# Fitting a nanobody to a strand edge on tRNA 2-thiouridine synthesizing protein A

An exposed β-strand edge offers backbone hydrogen bonds, but water already satisfies them, so a binder needs suitable side chains to make the exchange worthwhile. On tRNA 2-thiouridine synthesizing protein A, the site combined such an edge with a neighboring helix, and its small hydrophobic residues lay among charges of both signs.

Target sequence: MTGGPPPPAGGTEPARAEPARAEPARAVVDARGRRCPIPIIELARHLGDVEVGQLIELLADDPAAAADVAAWCRMRGHELVAAQHPPLGGDSYLVRRCR

Starting nanobody: EVQLVESGGGVVQPGGSLRLSCAASGFTFSDYRMYWYRQAAGIERELIASINNNGRPFYVKSVKGRFTISRDNSENTMYLQMNSLRAEDTGLYYCAKGENKDGSILSYFPEDMDYWGQGTLVTVSS

Co-folded model of the target and the binder:
């Protein structure tokens, strides 16, 4: 509605229909190279950088982060919207702040 | 006064390479995450790469594996080595500085940047 479009970085497909466009993360916590639990600590520390209803993205390499993010979201009442596990590393966890 | 000056743009064939530089002044360069954005004709600036104050890179998917971002804090300069260039890499390349000193957080959004360079043009054409 408002004219403040977030058109962020690349990977955008040609606009044919208006499919469910992935909302870009308002902020990205880059915790790659850190072992658990540090990525979750960093995510929690920066949750206040987004408003309720907005997305925050965590980048992490530790394989334990997938389970830890999911558990943290459930415990704190947030939503794990997506997880990506690229073959070159740098897993991405997209979290919606719910409270 | 904060100034960011990009250089190194030019015309190159597909598959070619270019190295961009961003010379920074007027702030403590080593405290800040730095960014490369690009703007193709008719579209908004898009993040392509970022480097935190300790040298850890971030790349968007379309450039990962082809571009290498680096910084030299003693020279207050950030670099972008671009290899395997494609026609879709054509555009103005900007360096940018955000407000936050926290190197663990980055933003996709150009409106979160407080200073921009003038841009350097990269043209990839056969």
């Amino acid at each position: 509605m408002t004219g403040g479009p977030p058109p962020p970085a690349g990977g955008t497909e040609p606009a044919r229909a208006e499919p469910a466009r992935a909302e870009p993360a308002r902020a990205v916590v880059d915790a790659r190279g850190r072992r658990c639990p540090i990525p979750i600590i960093e995510l929690a520390r920066h949750l206040g950088d987004v408003e309720v209803g907005q997305l925050i993205e965590l980048l992490a390499d530790d394989p334990a982060a997938a389970a830890d993010v999911a558990a943290w979201c459930r415990m704190r009442g947030h939503e794990l919207v997506a997880a990506q596990h690229p073959p070159l590393g740098g897993d991405s966890y997209l979290v919606r702040r719910c409270r | 006064e904060v100034q960011l000056v990009e250089s190194g743009g030019g015309v190159v064939q597909p598959g070619g390479s270019l190295r961009l530089s961003c010379a920074a002044s007027g702030f403590t360069f080593s405290d800040y995450r730095m960014y490369w954005y690009r703007q193709a004709a008719g579209i908004e600036r898009e993040l392509i790469a970022s480097i935190n104050n300790n040298g850890r890179p971030f790349y968007v998917k379309s450039v990962k594996g082809r571009f290498t971002i680096s910084r030299d804090n003693s020279e207050n300069t950030m670099y972008l080595q671009m290899n395997s260039l494609r026609a879709e890499d054509t555009g103005l390349y900007y360096c940018a500085k955000g407000e936050n000193k926290d190197g663990s957080i980055l933003s996709y959004f150009p409106e979160d940047m407080d200073y921009w360079g003038q841009g350097t043009l990269v043209t990839v054409s056969s």

All structures and outcomes here are a model's predictions and have not been verified by measurement. Numbering is sequential along each chain, without an antibody scheme.

In the starting design, the nanobody's CDR3 ran along the strand, with Ser104 and Leu106 making backbone hydrogen bonds to target Asp30 and Val28. CDR2 met target Arg32 and Leu59. Each variant was made from the best design so far, called the baseline.

## The middle of CDR3 and the CDR2 contact

Binder Ile105→His underperformed the starting design in silico. This CDR3 isoleucine had rested against target Ala27, Val29 and His46, between strand and helix. With histidine, the model found no reliable placement for the nanobody. A polar ring was probably a poor match for this largely nonpolar spot.

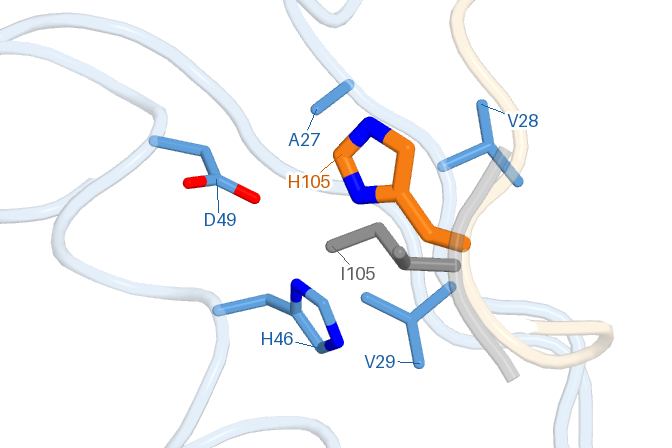
Binder Ile105→His near target Ala27, Val29 and His46, with the old side chain gray, the new one orange and target residues blue. These views use one predicted model apiece and draw its polar contacts as dashes; the description keeps to bonds found in a majority of the models.

Computed binding went down with Arg56→Tyr in CDR2. The arginine had lain against target Arg32 and hydrogen-bonded to its backbone, while the variant gave no dependable complex. A stiff aromatic side chain may have been unable to reach that backbone as the flexible arginine did.

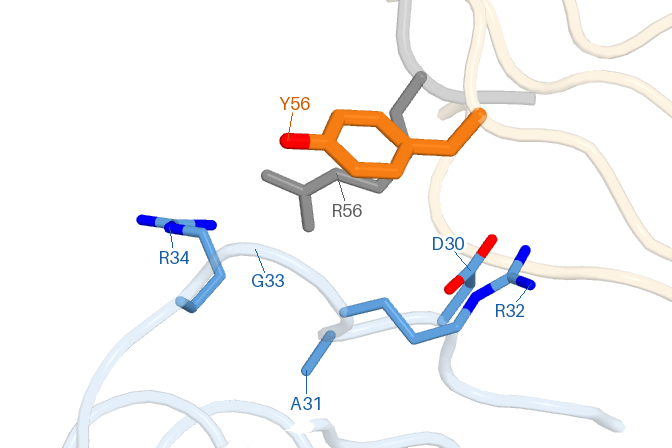
Binder Arg56→Tyr beside the target segment from Asp30 to Arg34.

The binder pair Arg56→Val and Ile105→Asn was computed to be unfavorable. It replaced the side chains that had met target Arg32 and the Ala27, Val29 and His46 patch, and the binding geometry became uncertain. Valine has no side-chain hydrogen-bond donor and asparagine offers little nonpolar surface, so either change could have been responsible.

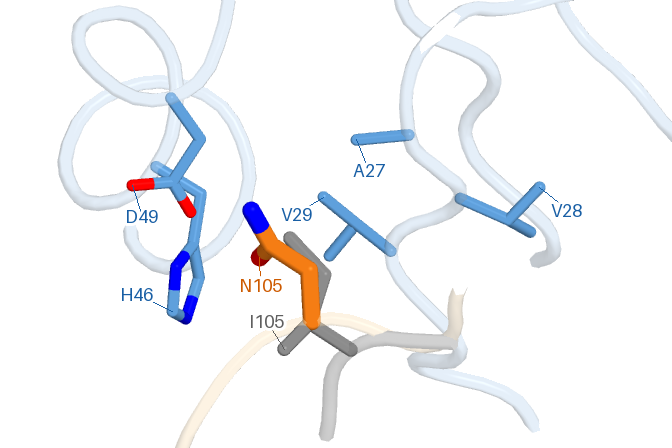
Binder Ile105→Asn, laid onto the earlier design's pose, near target Ala27, Val29 and His46.

The predicted effect of Leu106→Tyr in CDR3 was negative. Leucine had both paired its backbone with target Val28 and leaned on that residue. The variant could not be placed with confidence. Tyrosine has the same backbone groups, which suggested that its larger side chain was the difficulty.

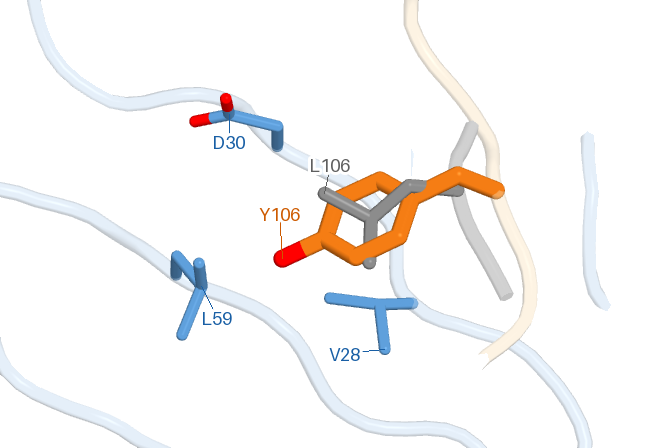
Binder Leu106→Tyr with target Val28, Asp30 and Leu59.

Ile105→Val together with Ser107→Trp, both in CDR3, outperformed the starting design in silico and became the baseline. Valine kept only the contact with target His46. Where serine had merely grazed target Arg26, tryptophan spread across Arg26, Ala27 and Asp49.

The nanobody also shifted. Its Arg56 gained a salt bridge to target Asp30, and its Tyr108 gained contact with target Ala25 and a backbone hydrogen bond to Arg26, while binder Ser104 lost its hydrogen bond to target His46. The broad indole was a plausible contributor, but this variant could not separate the two changes.

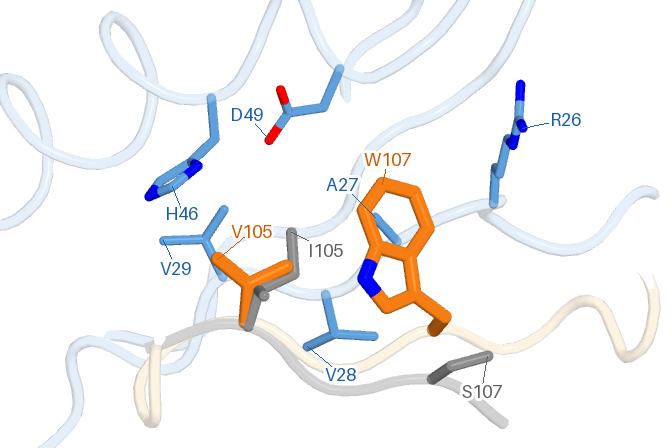
Binder Ile105→Val and Ser107→Trp with target Arg26, Ala27, Val29, His46 and Asp49.

Tried again on this baseline, binder Arg56→Tyr sent computed binding sharply down. Arginine now had the salt bridge to target Asp30 as well as its hold on Arg32, and without it no convincing complex emerged. Those interactions apparently outweighed the cost of sitting near the positive charge of Arg32.

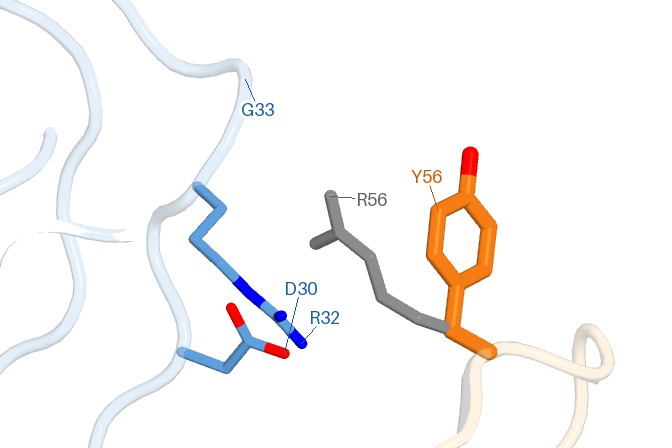
Binder Arg56→Tyr, laid onto the earlier design's pose, beside target Asp30, Arg32 and Gly33.

## The charged flanks of the strand

Combining Asp102→Glu and Tyr108→Leu in CDR3 had a negative predicted effect. Aspartate had hydrogen-bonded to target His46, despite lying near the acidic Glu42, whereas glutamate found no lasting partner. Leucine still touched target Ala25 and Val28 but lost the backbone bond to Arg26. In the shifted pose, binder Ser104 regained its bond to target His46, evidently without making up the difference. Neither change could be blamed alone.

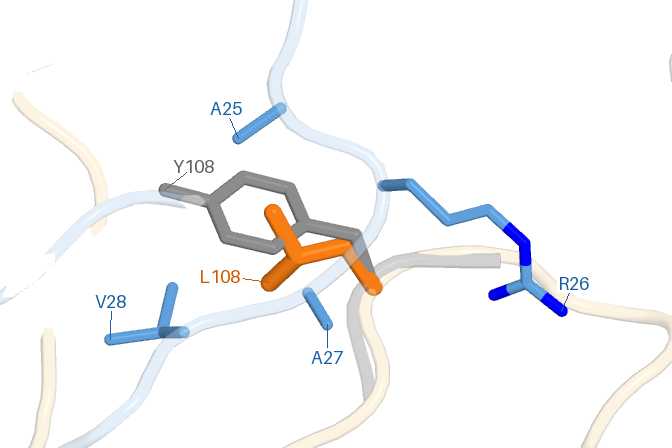
Binder Tyr108→Leu, with the old binder laid onto the new pose, along target Ala25 to Val28.

Binder Arg56→Gln was computed to be strongly unfavorable. The arginine's contacts with target Asp30 and Arg32 gave way to an unresolved binding mode. Glutamine can donate hydrogen bonds but is shorter and neutral, so polarity alone seemed insufficient here.

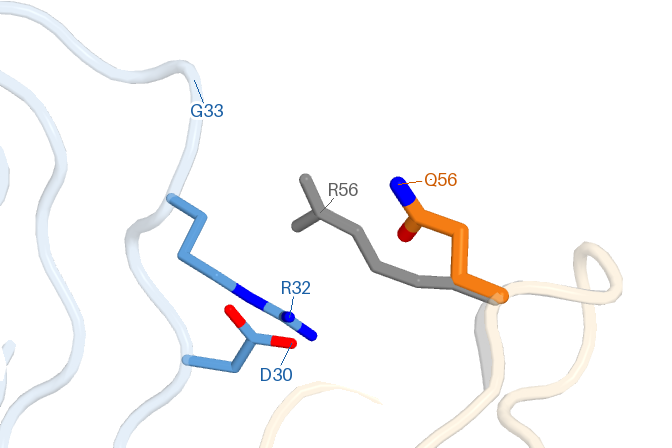
Binder Arg56→Gln, laid onto the earlier design's pose, near target Asp30 and Arg32.

Computed binding went far down with Asp112→Glu in CDR3. Aspartate had formed a salt bridge with target Arg26, and the glutamate variant had no trustworthy pose. Because the charge was preserved, the extra methylene may have disturbed the bridge or the loop's shape, though the contacts did not explain so large a drop.

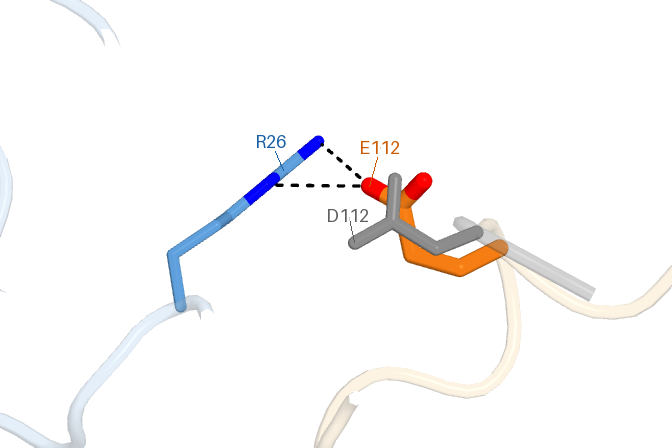
Binder Asp112→Glu opposite target Arg26.

## Along the CDR3 strand pairing

Binder Phe109→Trp was computed to be favorable and joined the baseline. Phenylalanine had lain against target Arg26, and tryptophan kept that contact while also reaching Gln54. The pose adjusted, and binder Asp102 was no longer close to the like charge of target Glu42. The larger ring probably helped by covering more surface, with reduced repulsion a possible extra benefit.

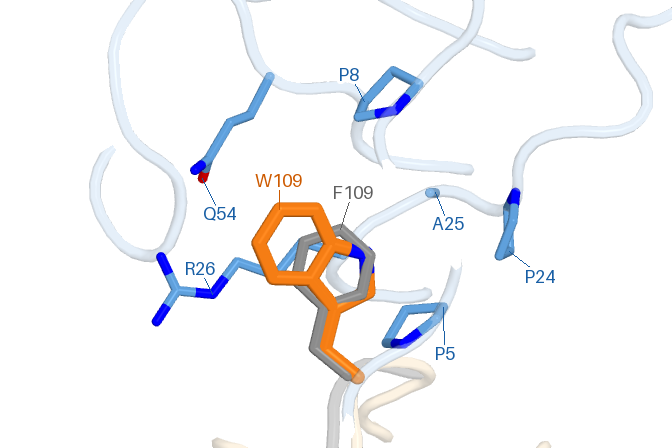
Binder Phe109→Trp among target Pro24, Ala25, Arg26 and Gln54.

At the same position, Trp109→Lys underperformed badly in silico. The indole had covered target Arg26 and Gln54, but with lysine the model could not settle on an arrangement. Losing a flat surface while bringing a positive charge toward an arginine was the likely cause.

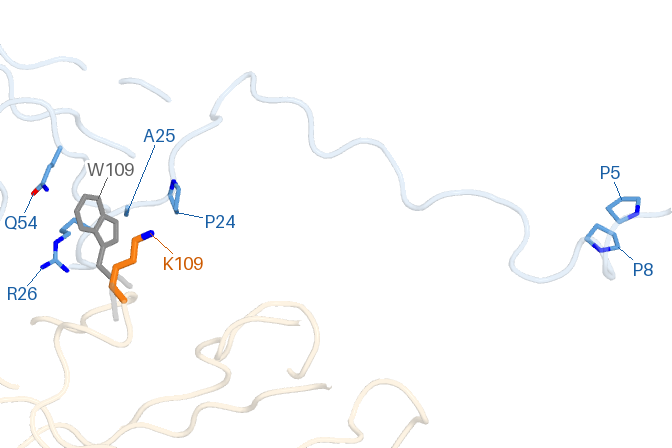
Binder Trp109→Lys among target Pro24, Ala25, Arg26 and Gln54.

Binder Ser104→His left computed binding about the same, so serine stayed. Both residues made the backbone hydrogen bond to target Asp30. That interaction does not use the side chain, which probably explained the tolerance.

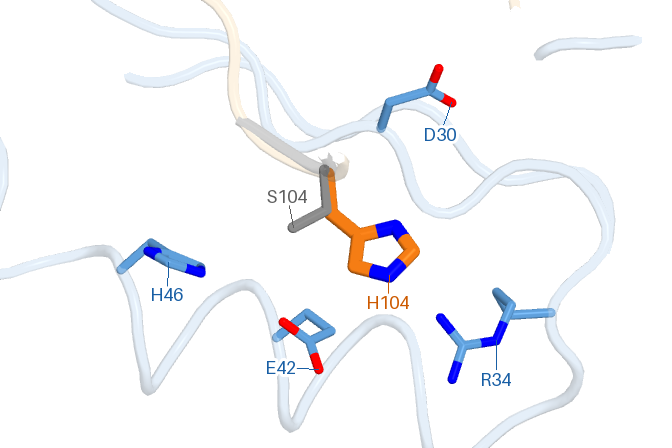
Binder Ser104→His near target Asp30, Arg34, Glu42 and His46.

The predicted effect of binder Tyr108→Pro was strongly negative. Tyrosine had contacted target Pro24, Ala25 and Val28, paired with the Arg26 backbone and hydrogen-bonded to Glu57. Proline only brushed Ala25, Arg26 and Ala27. As the nanobody moved, its Trp109 traded target Gln54 for Pro24, and its Asp102 gained a salt bridge to target Arg45. Proline lacks a backbone NH as well as the phenol ring, so it probably harmed strand pairing and side-chain packing together.

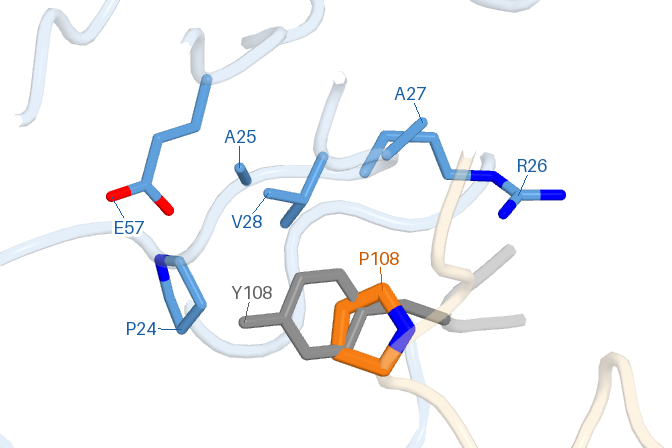
Binder Tyr108→Pro beside target Pro24 to Val28 and Glu57.

## Around target Arg32 and Arg26

With binder Arg56→His, computed binding went steeply down. The baseline arginine bridged to target Asp30 and bonded to the Arg32 backbone, while histidine yielded no credible complex. Being shorter and mostly neutral, it fitted the pattern of tyrosine and glutamine, suggesting that this position needed both reach and positive charge.

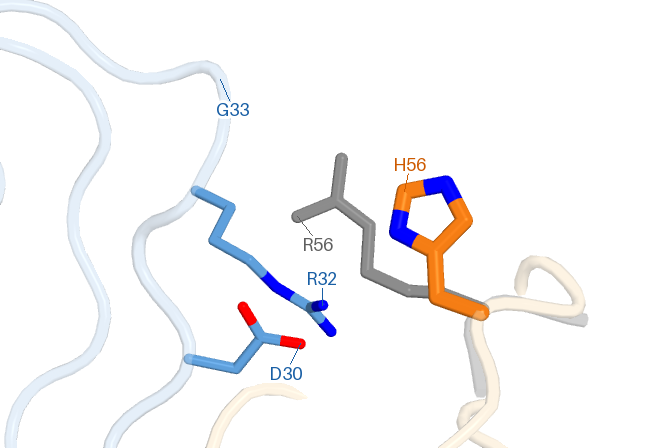
Binder Arg56→His next to target Asp30, Arg32 and Gly33.

Trp107→Tyr in CDR3 underperformed the baseline by a wide margin in silico. Tryptophan had spanned target Arg26, Ala27 and Asp49, and the tyrosine variant's placement was uncertain. The indole's size or shape seemed to matter beyond simple aromaticity. Lost surface was an incomplete explanation, however, since the starting design had a defined interface with serine here.

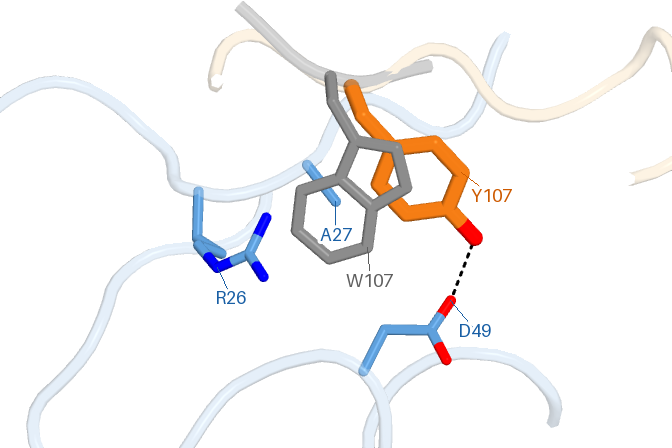
Binder Trp107→Tyr against target Arg26, Ala27 and Asp49.

Phe58→Tyr in CDR2 plus Asp112→Asn in CDR3 was computed to be highly unfavorable. Phenylalanine had sat on target Val28 and Leu59, and aspartate had paired with target Arg26. No reliable pose remained. A hydroxyl added at a nonpolar patch, a neutralized salt bridge, or both could have accounted for this.

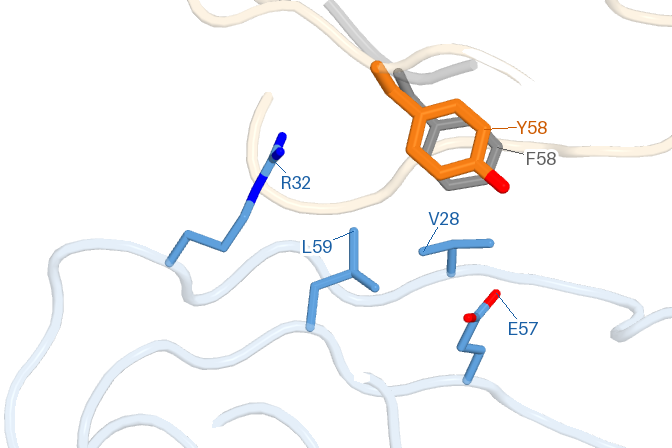
Binder Phe58→Tyr near target Val28, Arg32, Glu57 and Leu59.

Binder Asp112→Ile had a large negative predicted effect. A branched hydrocarbon cannot replace the salt bridge to target Arg26, and the complex was left poorly defined. Taken with the glutamate result, this suggested a need for both the charge and the short length of aspartate.

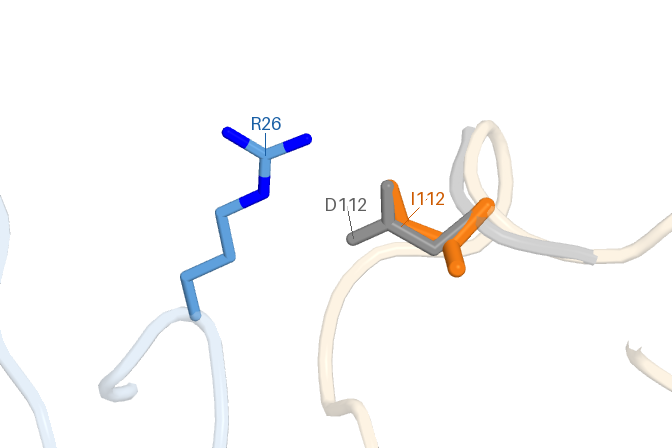
Binder Asp112→Ile, laid onto the earlier design's pose, opposite target Arg26.

## The helix side and the strand face

Computed binding went up substantially with binder Val105→Phe, which was carried into the baseline. Valine had touched only target His46, whereas phenylalanine reached Ala27, His46 and Asp49. The pose shifted, giving binder Lys101 a salt bridge to target Asp49. Binder Trp109 also gained contact with target Ala25 and a backbone hydrogen bond to Arg26.

A large nonpolar ring apparently filled the space between strand and helix and helped seat the rest of the loop. The earlier histidine result, although from a different baseline, suggested that a ring alone was not enough.

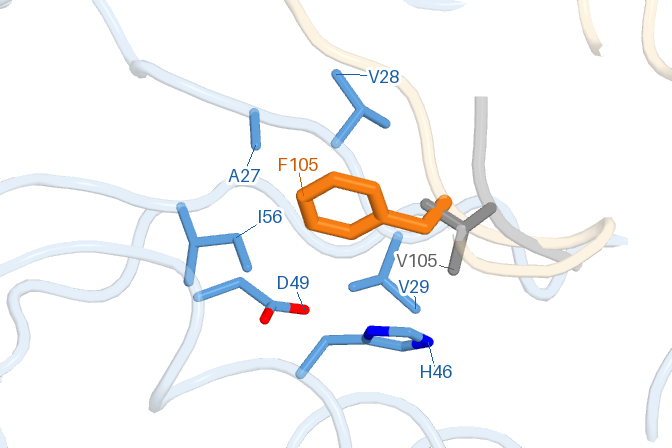
Binder Val105→Phe among target Ala27, Val29, His46, Asp49 and Ile56.

Binder Tyr108→Asp greatly underperformed in silico. Tyrosine had lain along target Ala25 through Val28, with hydrogen bonds to the Arg26 backbone and to Glu57. The aspartate variant could not be positioned reliably. It probably suffered from losing the ring and from putting a negative charge near Glu57.

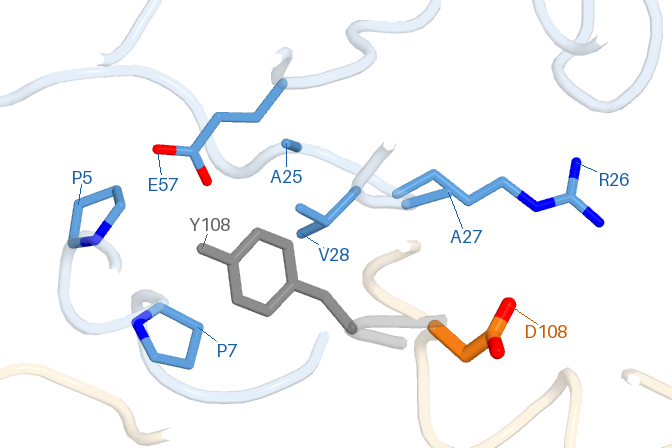
Binder Tyr108→Asp, laid onto the earlier design's pose, near target Ala25 to Val28 and Glu57.

## The whole interface

The best design overall carried Ile105→Phe, Ser107→Trp and Phe109→Trp. It far outperformed the starting nanobody in silico, and its interface was predicted with confidence.

Final sequence: EVQLVESGGGVVQPGGSLRLSCAASGFTFSDYRMYWYRQAAGIERELIASINNNGRPFYVKSVKGRFTISRDNSENTMYLQMNSLRAEDTGLYYCAKGENKDGSFLWYWPEDMDYWGQGTLVTVSS

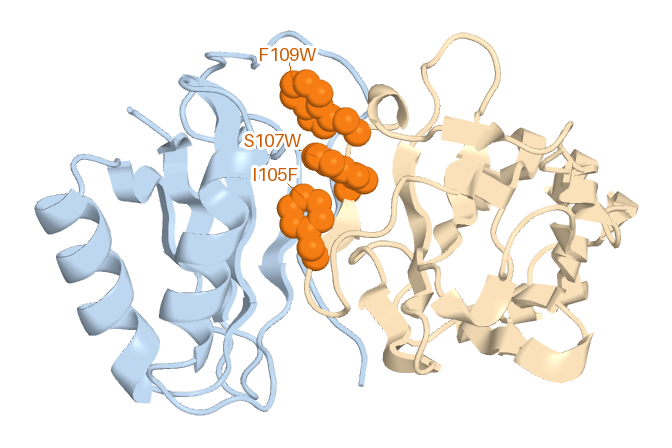
The final complex, with the target pale blue, the binder pale orange and side chains that differ from the start as orange spheres.

The predictions favored a CDR3 that paired its backbone with target Asp30, Val28 and Arg26 through binder positions 104, 106, 108 and 109, with aromatic side chains covering the adjacent surface. On the binder, that meant phenylalanine at 105 between strand and helix, tryptophans at 107 and 109 against target Arg26, and tyrosine at 108 reaching target Glu57. Binder Leu106 and Phe58 supplied nonpolar contact with target Val28, while position 104 accepted serine or histidine.

At the flanks, the predictions favored keeping binder Arg56, long and positive, by target Asp30 and Arg32, and binder Asp112, short and negative, by target Arg26. They argued against polar residues at binder position 105, tyrosine at 106 or 107, proline or aspartate at 108, and lysine at 109. Even conservative changes deserved caution: at 112, the same charge on a slightly longer side chain greatly weakened predicted binding.